# Side-chain replacements in a minibinder against Helicobacter ribosomal RNA small subunit methyltransferase G

Target methyltransferase sequence: MLPEVCYKHFTIFGDELLKWNKIHNLTGASSIESVMENIFDSLYPLRFIDDFTSCMDIGSGGGFPAIPLAIAKPQSHFILIEPRNKRSCFLQNIIIQLELNNVQVRPIRIQDVPIAEVNNLDLITSRALMDAKELISLSRKFLKSEGYFLLYKGTRFRQETPSMSIEECFTRENRIYYYKHSRDL

Starting minibinder, 91 residues: MKRSKTKIYKVPVQKPNGEKRIVKLKLRSLKTIHIAQFAKMAKKKLKEKGYKATKTDLAKAYLKHAFGSDPEDEYSDDDDVDAEMEVIEVN

This is the structural model for those sequences.
């Protein structure tokens, strides 16, 4: 159950995203309903994933899934990897505005993340378009041996990753949530 | 036989006289109704009762149902309709 303050923060996040999106084209979302649907999508995996205290989100974009998750889990720490300047500036503005003390943004590519500064994570999330095998190859070194990937994929994911297990895939309509244990790689 | 699911949404609304209150929207459907369609149906049904609600409040009510405490869901075996919405006033 999410506290009432979370819904206030989702609203502020959504309004700011739409405001910035009119100027900078950060995402395809053009209405509050579309933004709230993306928030729903971001939060849905909380129904089936294990609790976590540390998370890196790769290719955070306009903040999905990382910002909704960070709002919902203020006791968990999030590192957002977003190399595109307009997007990382937006994310930083949201962090300041909502006083999200549990979030930091790194305006760098995943390839440039120093292992000395980021390691031993519980969870790695991404909704980025990067191929899942490539993303895992670039980032598994940051993850605990007992940690997980949580990848937000479309319906074509099964074609792209035929080796995936049905037990690792959670589906909702056109979304596949790929929840992969690090040790099973 | 598919079963319809009844979902109860708590929505802040405003009467024509400016008075604010919480009403319940009862949605019965065989299929999932997404936020945009929910908001459209809700605005129409609320307007029929003289109530006004913002798109933001409707979307928030949808999220609160999905991630809040104890959803008030029910199942029925006798539904022939794709979706049906009803306003239930709370005193």
């Amino acid at each position: 159950m999410l506290p009432e303050v979370c819904y206030k923060h989702f609203t502020i996040f959504g309004d700011e995203l739409l405001k910035w999106n009119k100027i900078h084209n950060l995402t395809g979302a053009s209405s509050i309903e579309s933004v709230m649907e993306n928030i729903f999508d971001s939060l849905y995996p909380l129904r089936f994933i294990d609790d976590f205290t540390s998370c890196m989100d790769i290719g955070s974009g306009g903040g999905f899934p990382a910002i909704p998750l960070a709002i919902a889990k203020p006791q968990s720490h999030f590192i957002l990897i977003e190399p595109r300047n307009k997007r990382s500036c937006f994310l930083q503005n949201i962090i300041i505005q909502l006083e999200l003390n549990n979030v930091q943004v790194r305006p760098i590519r995943i390839q440039d993340v120093p292992i000395a500064e980021v390691n031993n994570l519980d969870l790695i999330t991404s909704r980025a378009l990067m191929d899942a095998k490539e993303l895992i190859s670039l980032s598994r070194k940051f993850l605990k041996s007992e940690g997980y990937f949580l990848l937000y994929k479309g319906t074509r994911f099964r074609q792209e990753t035929p080796s995936m297990s049905i037990e690792e895939c959670f589906t909702r309509e056109n979304r596949i949530y790929y929840y992969k244990h690090s040790r099973d790689l | 036989m598919k079963r319809s699911k009844t979902k109860i949404y708590k929505v802040p609304v405003q009467k024509p006289n400016g008075e604010k209150r919480i009403v319940k929207l009862k949605l019965r459907s065989l299929k999932t109704i997404h936020i945009a369609q929910f908001a459209k149906m809700a605005k129409k049904k609320l307007k029929e009762k003289g109530y006004k609600a913002t798109k933001t409040d409707l979307a928030k009510a949808y999220l609160k149902h999905a991630f809040g405490s104890d959803p008030e869901d029910e199942y029925s075996d006798d539904d022939d309709v794709d979706a049906e919405m009803e306003v239930i006033e709370v005193n």

The site was mostly helical. The target offered a hydrophobic surface made of L2, Y7, M36, F40, L43 and Y44, with charged E4, E33, E37, R47 and E173 nearby. The binder met it mainly with its second helix, including positions 55 to 67, with further contacts from its first helix and loops.

All structures and outcomes here were computed, and none came from an assay. Each candidate was built on the running best, initially the starting design, and compared with it.

## L63A

Benchmarked against the running best, L63A ranked far lower for predicted binding. Binder L63, in the second helix, had rested against target Y7, M36 and F40. The alanine candidate could not be placed reliably, probably because a methyl group left that hydrophobic space unfilled.

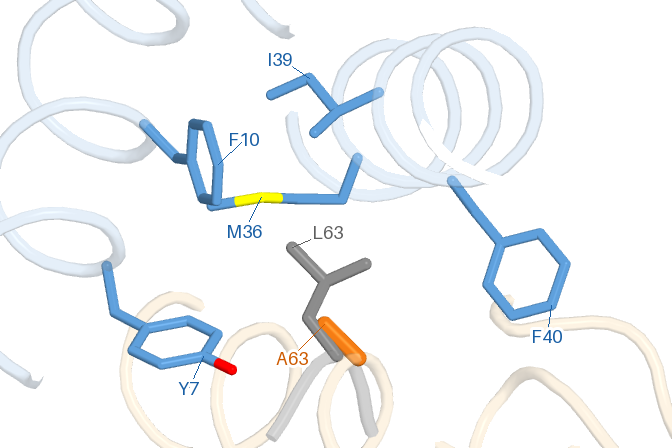
L63A overlaid on the earlier pose, with the old side chain gray, the new one orange and target residues, including Y7, M36 and F40, blue. Here and below, any dashes link polar atoms that lie close in one sampled model; the text goes by what most predictions agree on, which may be fewer bonds.

## G68A

Following G68A, predicted binding was sharply reduced. Binder G68, in the loop just after the second helix, had only grazed target M1 and Y7, so its contacts explained little. Glycine can adopt backbone angles unfavorable for other residues, which this helix exit may have needed.

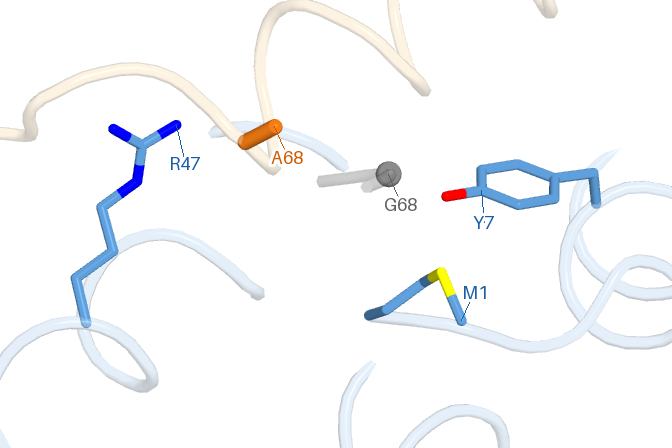
G68A overlaid on the earlier pose, near target M1, Y7 and R47.

## F67W

The verdict on F67W was a large predicted loss. Binder F67, at the end of the second helix, had nestled among target L2, F40, L43 and Y44, with a backbone-to-backbone hydrogen bond to L2. Tryptophan is also aromatic, but its larger ring system presumably did not fit.

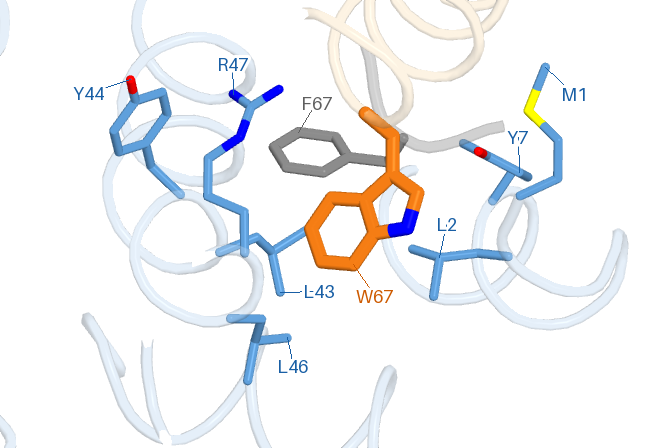
F67W among target L2, Y7, L43, Y44 and R47.

## H34S+A36E+F67Q

In terms of predicted binding, H34S+A36E+F67Q was a long step backward. The binder's loop residue H34 had hydrogen-bonded to target E173, while A36 in its first helix lay at the edge of target E33. Shortening the former, putting an acid near E33 or making binder position 67 polar could each have hurt, and this candidate could not separate them.

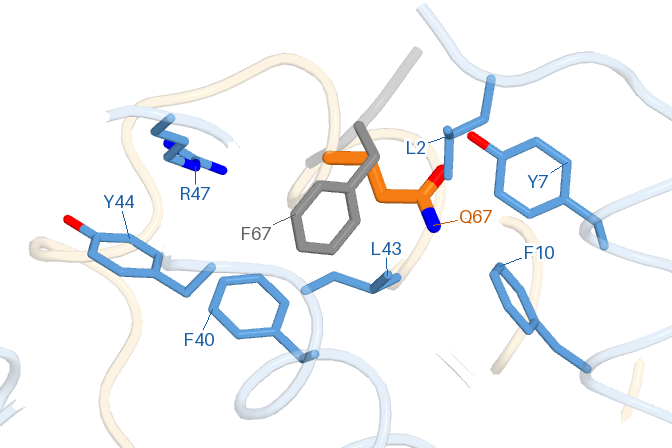
F67Q overlaid on the earlier pose, among target L2, F40, L43 and Y44.

## A59E

When A59E was introduced, the modelled complex was much weaker. Binder A59 had sat against target M36 from within the second helix. Glutamate likely forced both bulk and charge into a close nonpolar contact.

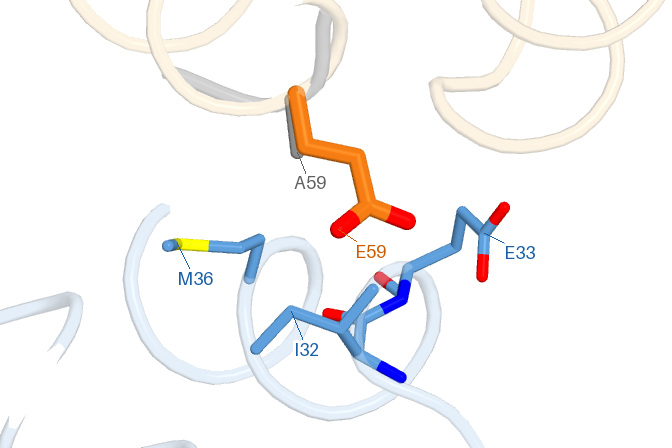
A59E overlaid on the earlier pose, beside target I32, E33 and M36.

## I35V

With I35V, the binder was expected to bind far less strongly. Its I35, in the first helix, had lain across target E33, M36 and E37. Valine is just one carbon smaller, yet no dependable bound arrangement emerged, suggesting that isoleucine's reach mattered.

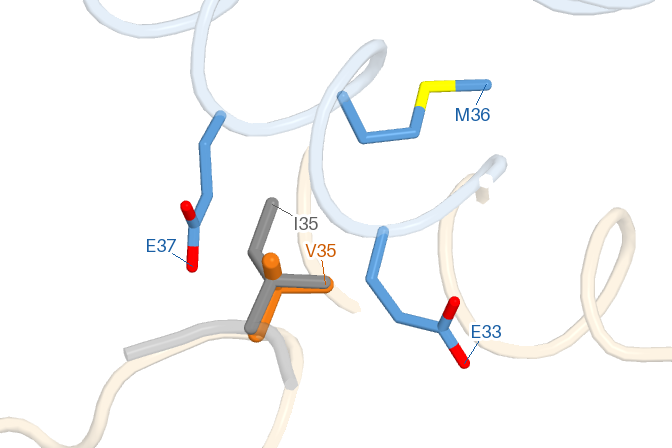
I35V beside target E33, M36 and E37.

## S69Y

S69Y ranked far below the running best for predicted binding. The binder's loop residue S69 had contacted target M1. A bulky ring may have crowded the target's N-terminus or disturbed the loop, but the candidate's placement was too uncertain to tell.

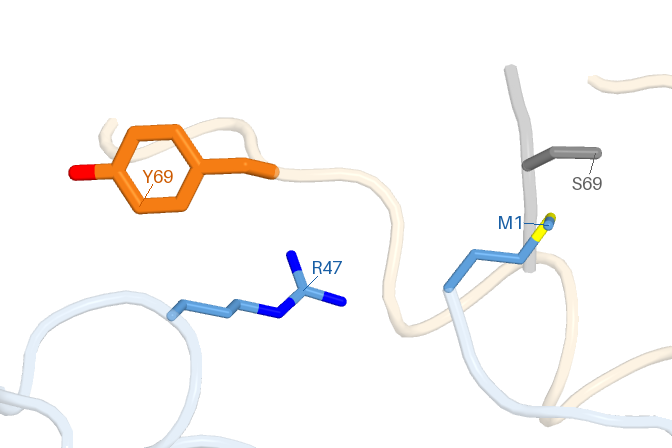
S69Y overlaid on the earlier pose, near target M1 and R47.

## L63W

After L63W, predicted binding fell steeply. Tryptophan probably overfilled the space that leucine had occupied between target Y7, M36 and F40. Taken with the alanine result, this suggested that binder position 63 needed a particular size as well as hydrophobicity.

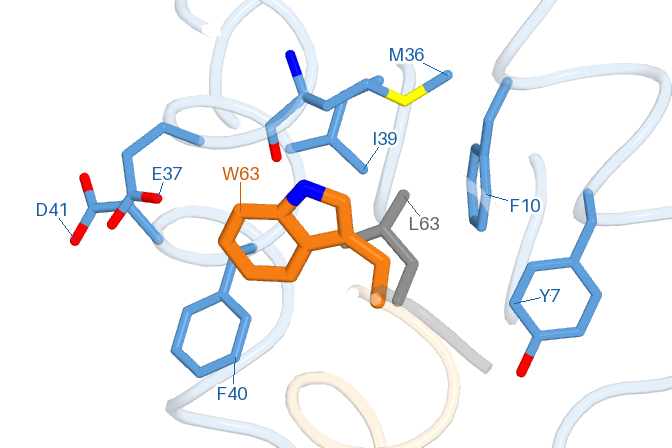
L63W overlaid on the earlier pose, against target Y7, M36 and F40.

## K64A

K64A came out as a large computed loss. Binder K64, in the second helix, had formed a salt bridge with target E4 and leaned on Y7. Lysine suits such a spot because it carries a charged tip on a nonpolar stem, and alanine presumably replaced neither.

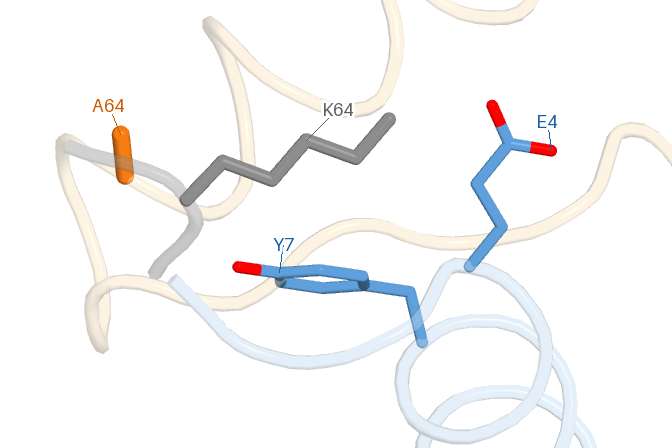
K64A beside target E4 and Y7.

## Y62I+F67Y

For predicted binding, Y62I+F67Y was a step backward, though a smaller one than the preceding losses. Both original rings had contacted target F40 from the binder's second helix. Isoleucine may have covered F40 less well, or the new hydroxyl at 67 may have suited its nonpolar surroundings poorly. No trustworthy complex was available to decide.

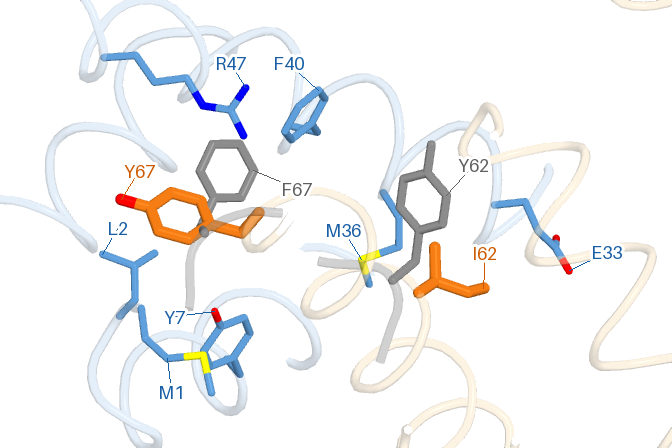
F67Y and Y62I with target L2, Y7, M36 and F40.

## A39V

Introducing A39V made the modelled complex tighter. Binder A39, in the first helix, had scarcely reached target E33, whereas valine settled against it. Glutamate has a nonpolar stem, and covering it plausibly outweighed the packing lost between binder I35 and target E37. This candidate became the running best, carrying V39 forward.

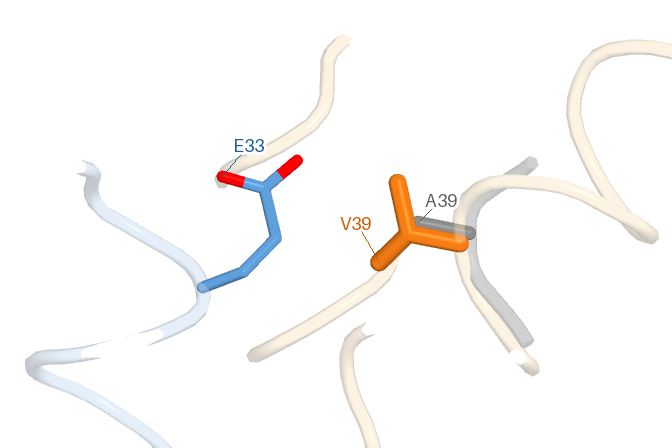
A39V next to target E33.

## G68D

Edited by G68D, the new running best was predicted to bind far less strongly. As with alanine, the binder glycine's faint contacts with target M1 and Y7 gave way to an uncertain placement. Losses with both a nonpolar and an acidic side chain pointed to backbone geometry or lack of room.

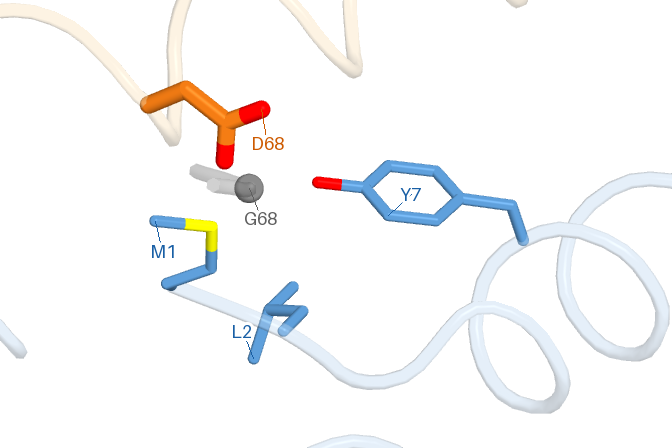
G68D near target M1, L2 and Y7.

## I35L+K55R+F67H

Against the running best, I35L+K55R+F67H ranked far lower for predicted binding. Binder I35 had contacted target E33 and M36, and K55 in the second helix had formed a salt bridge with E33. Arginine kept the charge, but leucine changed the branching and histidine brought polarity to the hydrophobic site of binder F67. Any of the three could have contributed.

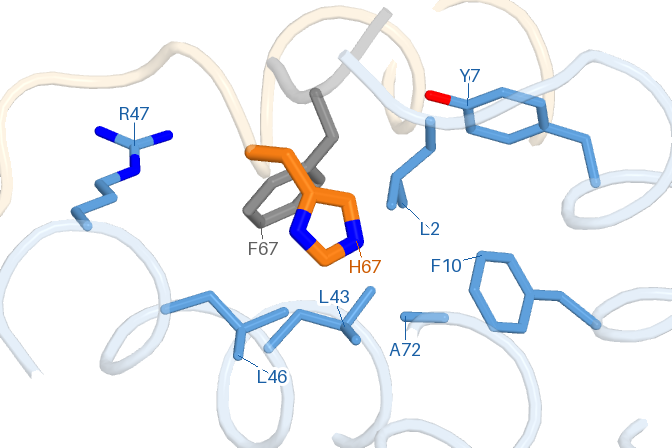
F67H overlaid on the earlier pose, among target L2, Y7, L43 and R47.

## L63Y+D70V

Following L63Y+D70V, computed binding was greatly reduced. The binder's loop residue D70 had made no lasting target contact, while L63 had lain against target Y7, M36 and F40. Tyrosine's bulk was the likelier cause, given the other replacements at 63, although an effect of valine on the loop remained possible.

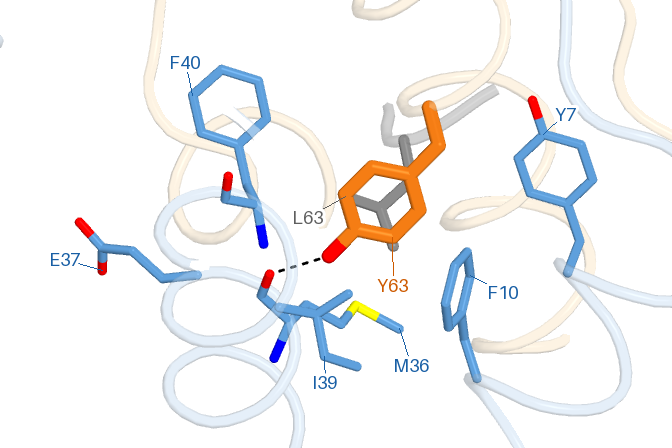
L63Y against target Y7, M36 and F40.

## K55R+K64Y+F67E

The result for K55R+K64Y+F67E was a heavy predicted loss. Tyrosine could not preserve the binder's salt bridge to target E4, and glutamate put a charge where phenylalanine had met target L2, F40, L43 and Y44. Both seemed more disruptive than arginine near target E33, but none was tested alone.

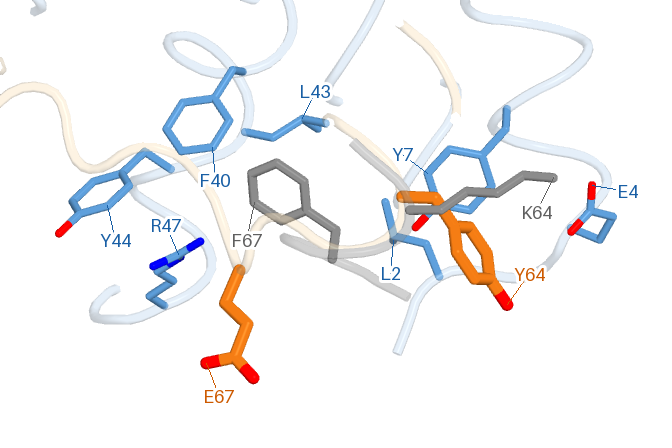
F67E and K64Y overlaid on the earlier pose, with target L2, E4, Y7 and F40.

## H34Y+T56W+K64Y

In predicted binding, H34Y+T56W+K64Y was a step down from the running best. Binder Y34 kept the hydrogen bond to target E173. In the second helix, T56 had contacted target T11, and W56 also reached G14, D15, L18, I32 and M36. Binder Y64 stayed against target Y7 but lost the salt bridge to E4.

Neighbors shifted too: binder I35 traded packing against target E33 for E37, K55 gained target I32, and K60 left target Y7. The missing salt bridge may have outweighed the gains. Whatever the cause, a wider footprint did not ensure a better ranking.

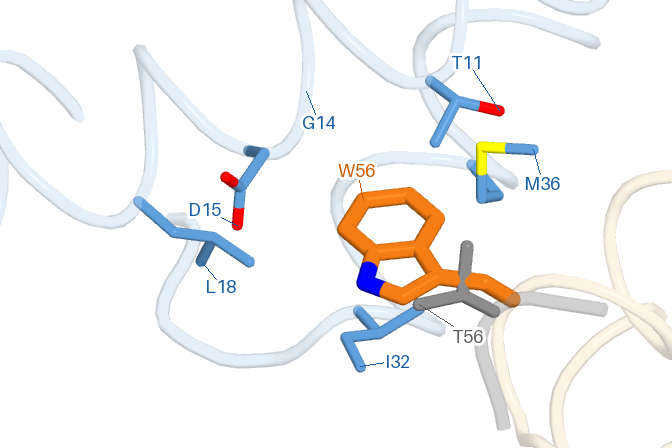
T56W with target T11, G14, D15, L18, I32 and M36.

## T32D+K55S

With T32D+K55S introduced, the complex was predicted to be tighter. Binder S55 made a hydrogen bond to target E33 in place of lysine's packing and salt bridge, and binder H34 gained packing against target E37. Loop position 32 only brushed target E173, before and after.

The shorter serine may have let the helices settle more comfortably, though the contacts did not clearly explain the gain or show which replacement produced it. Both joined V39 in the running best.

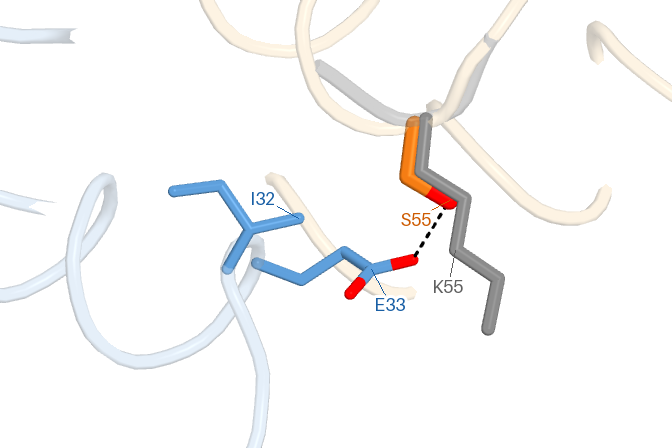
K55S beside target I32 and E33.

## H34T+K60L+S76E

Carrying H34T+K60L+S76E, the binder was expected to bind more strongly. In its second helix, L60 kept lysine's contact with target Y7 and added M36. Binder T34 gave up histidine's hydrogen bonds to target E37 and E173 and merely skimmed E37, while binder G68 lost a backbone hydrogen bond to target Y7. Position 76, in a binder strand, had no persistent contact with either side chain.

Better hydrophobic coverage by leucine was a plausible explanation, but no candidate isolated it. All three replacements were kept.

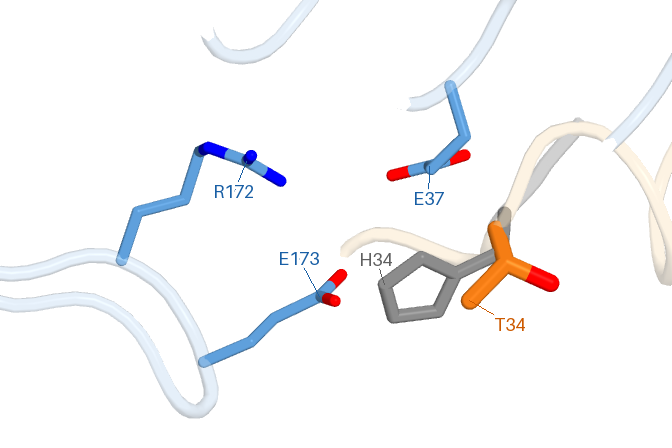
H34T near target E37, R172 and E173.

## The best design and what the target favors

The overall best design was: MKRSKTKIYKVPVQKPNGEKRIVKLKLRSLKDITIAQFVKMAKKKLKEKGYKATSTDLALAYLKHAFGSDPEDEYEDDDDVDAEMEVIEVN

It combined T32D+H34T+A39V+K55S+K60L+S76E, ranked far above the start for predicted binding, and had a confidently modelled interface.

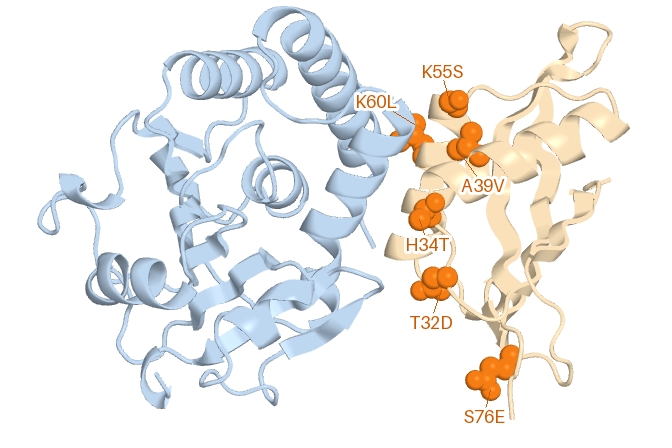
The final complex, with the target pale blue, the binder pale orange and side chains differing from the start as orange spheres.

The predictions favored a closely fitted hydrophobic face on the binder's second helix. That meant small A59 against target M36, L60 across Y7 and M36, L63 between Y7 and F40, Y62 and A66 against F40, and F67 among L2, F40, L43 and Y44. From the binder's first helix, branched I35 and V39 covered the region around target E33, with I35 extending to M36 and E37.

At the polar rim, the predictions favored binder K64 paired with target E4, and the best design used a short hydrogen-bonding serine at 55 against target E33. They disfavored shrinking binder I35, shrinking or enlarging L63, and removing the charge at 64, as well as glutamate at 59, a side chain at 68 and tyrosine at 69. Every candidate that replaced F67 also ranked lower, even with another aromatic ring, although only tryptophan was tried alone.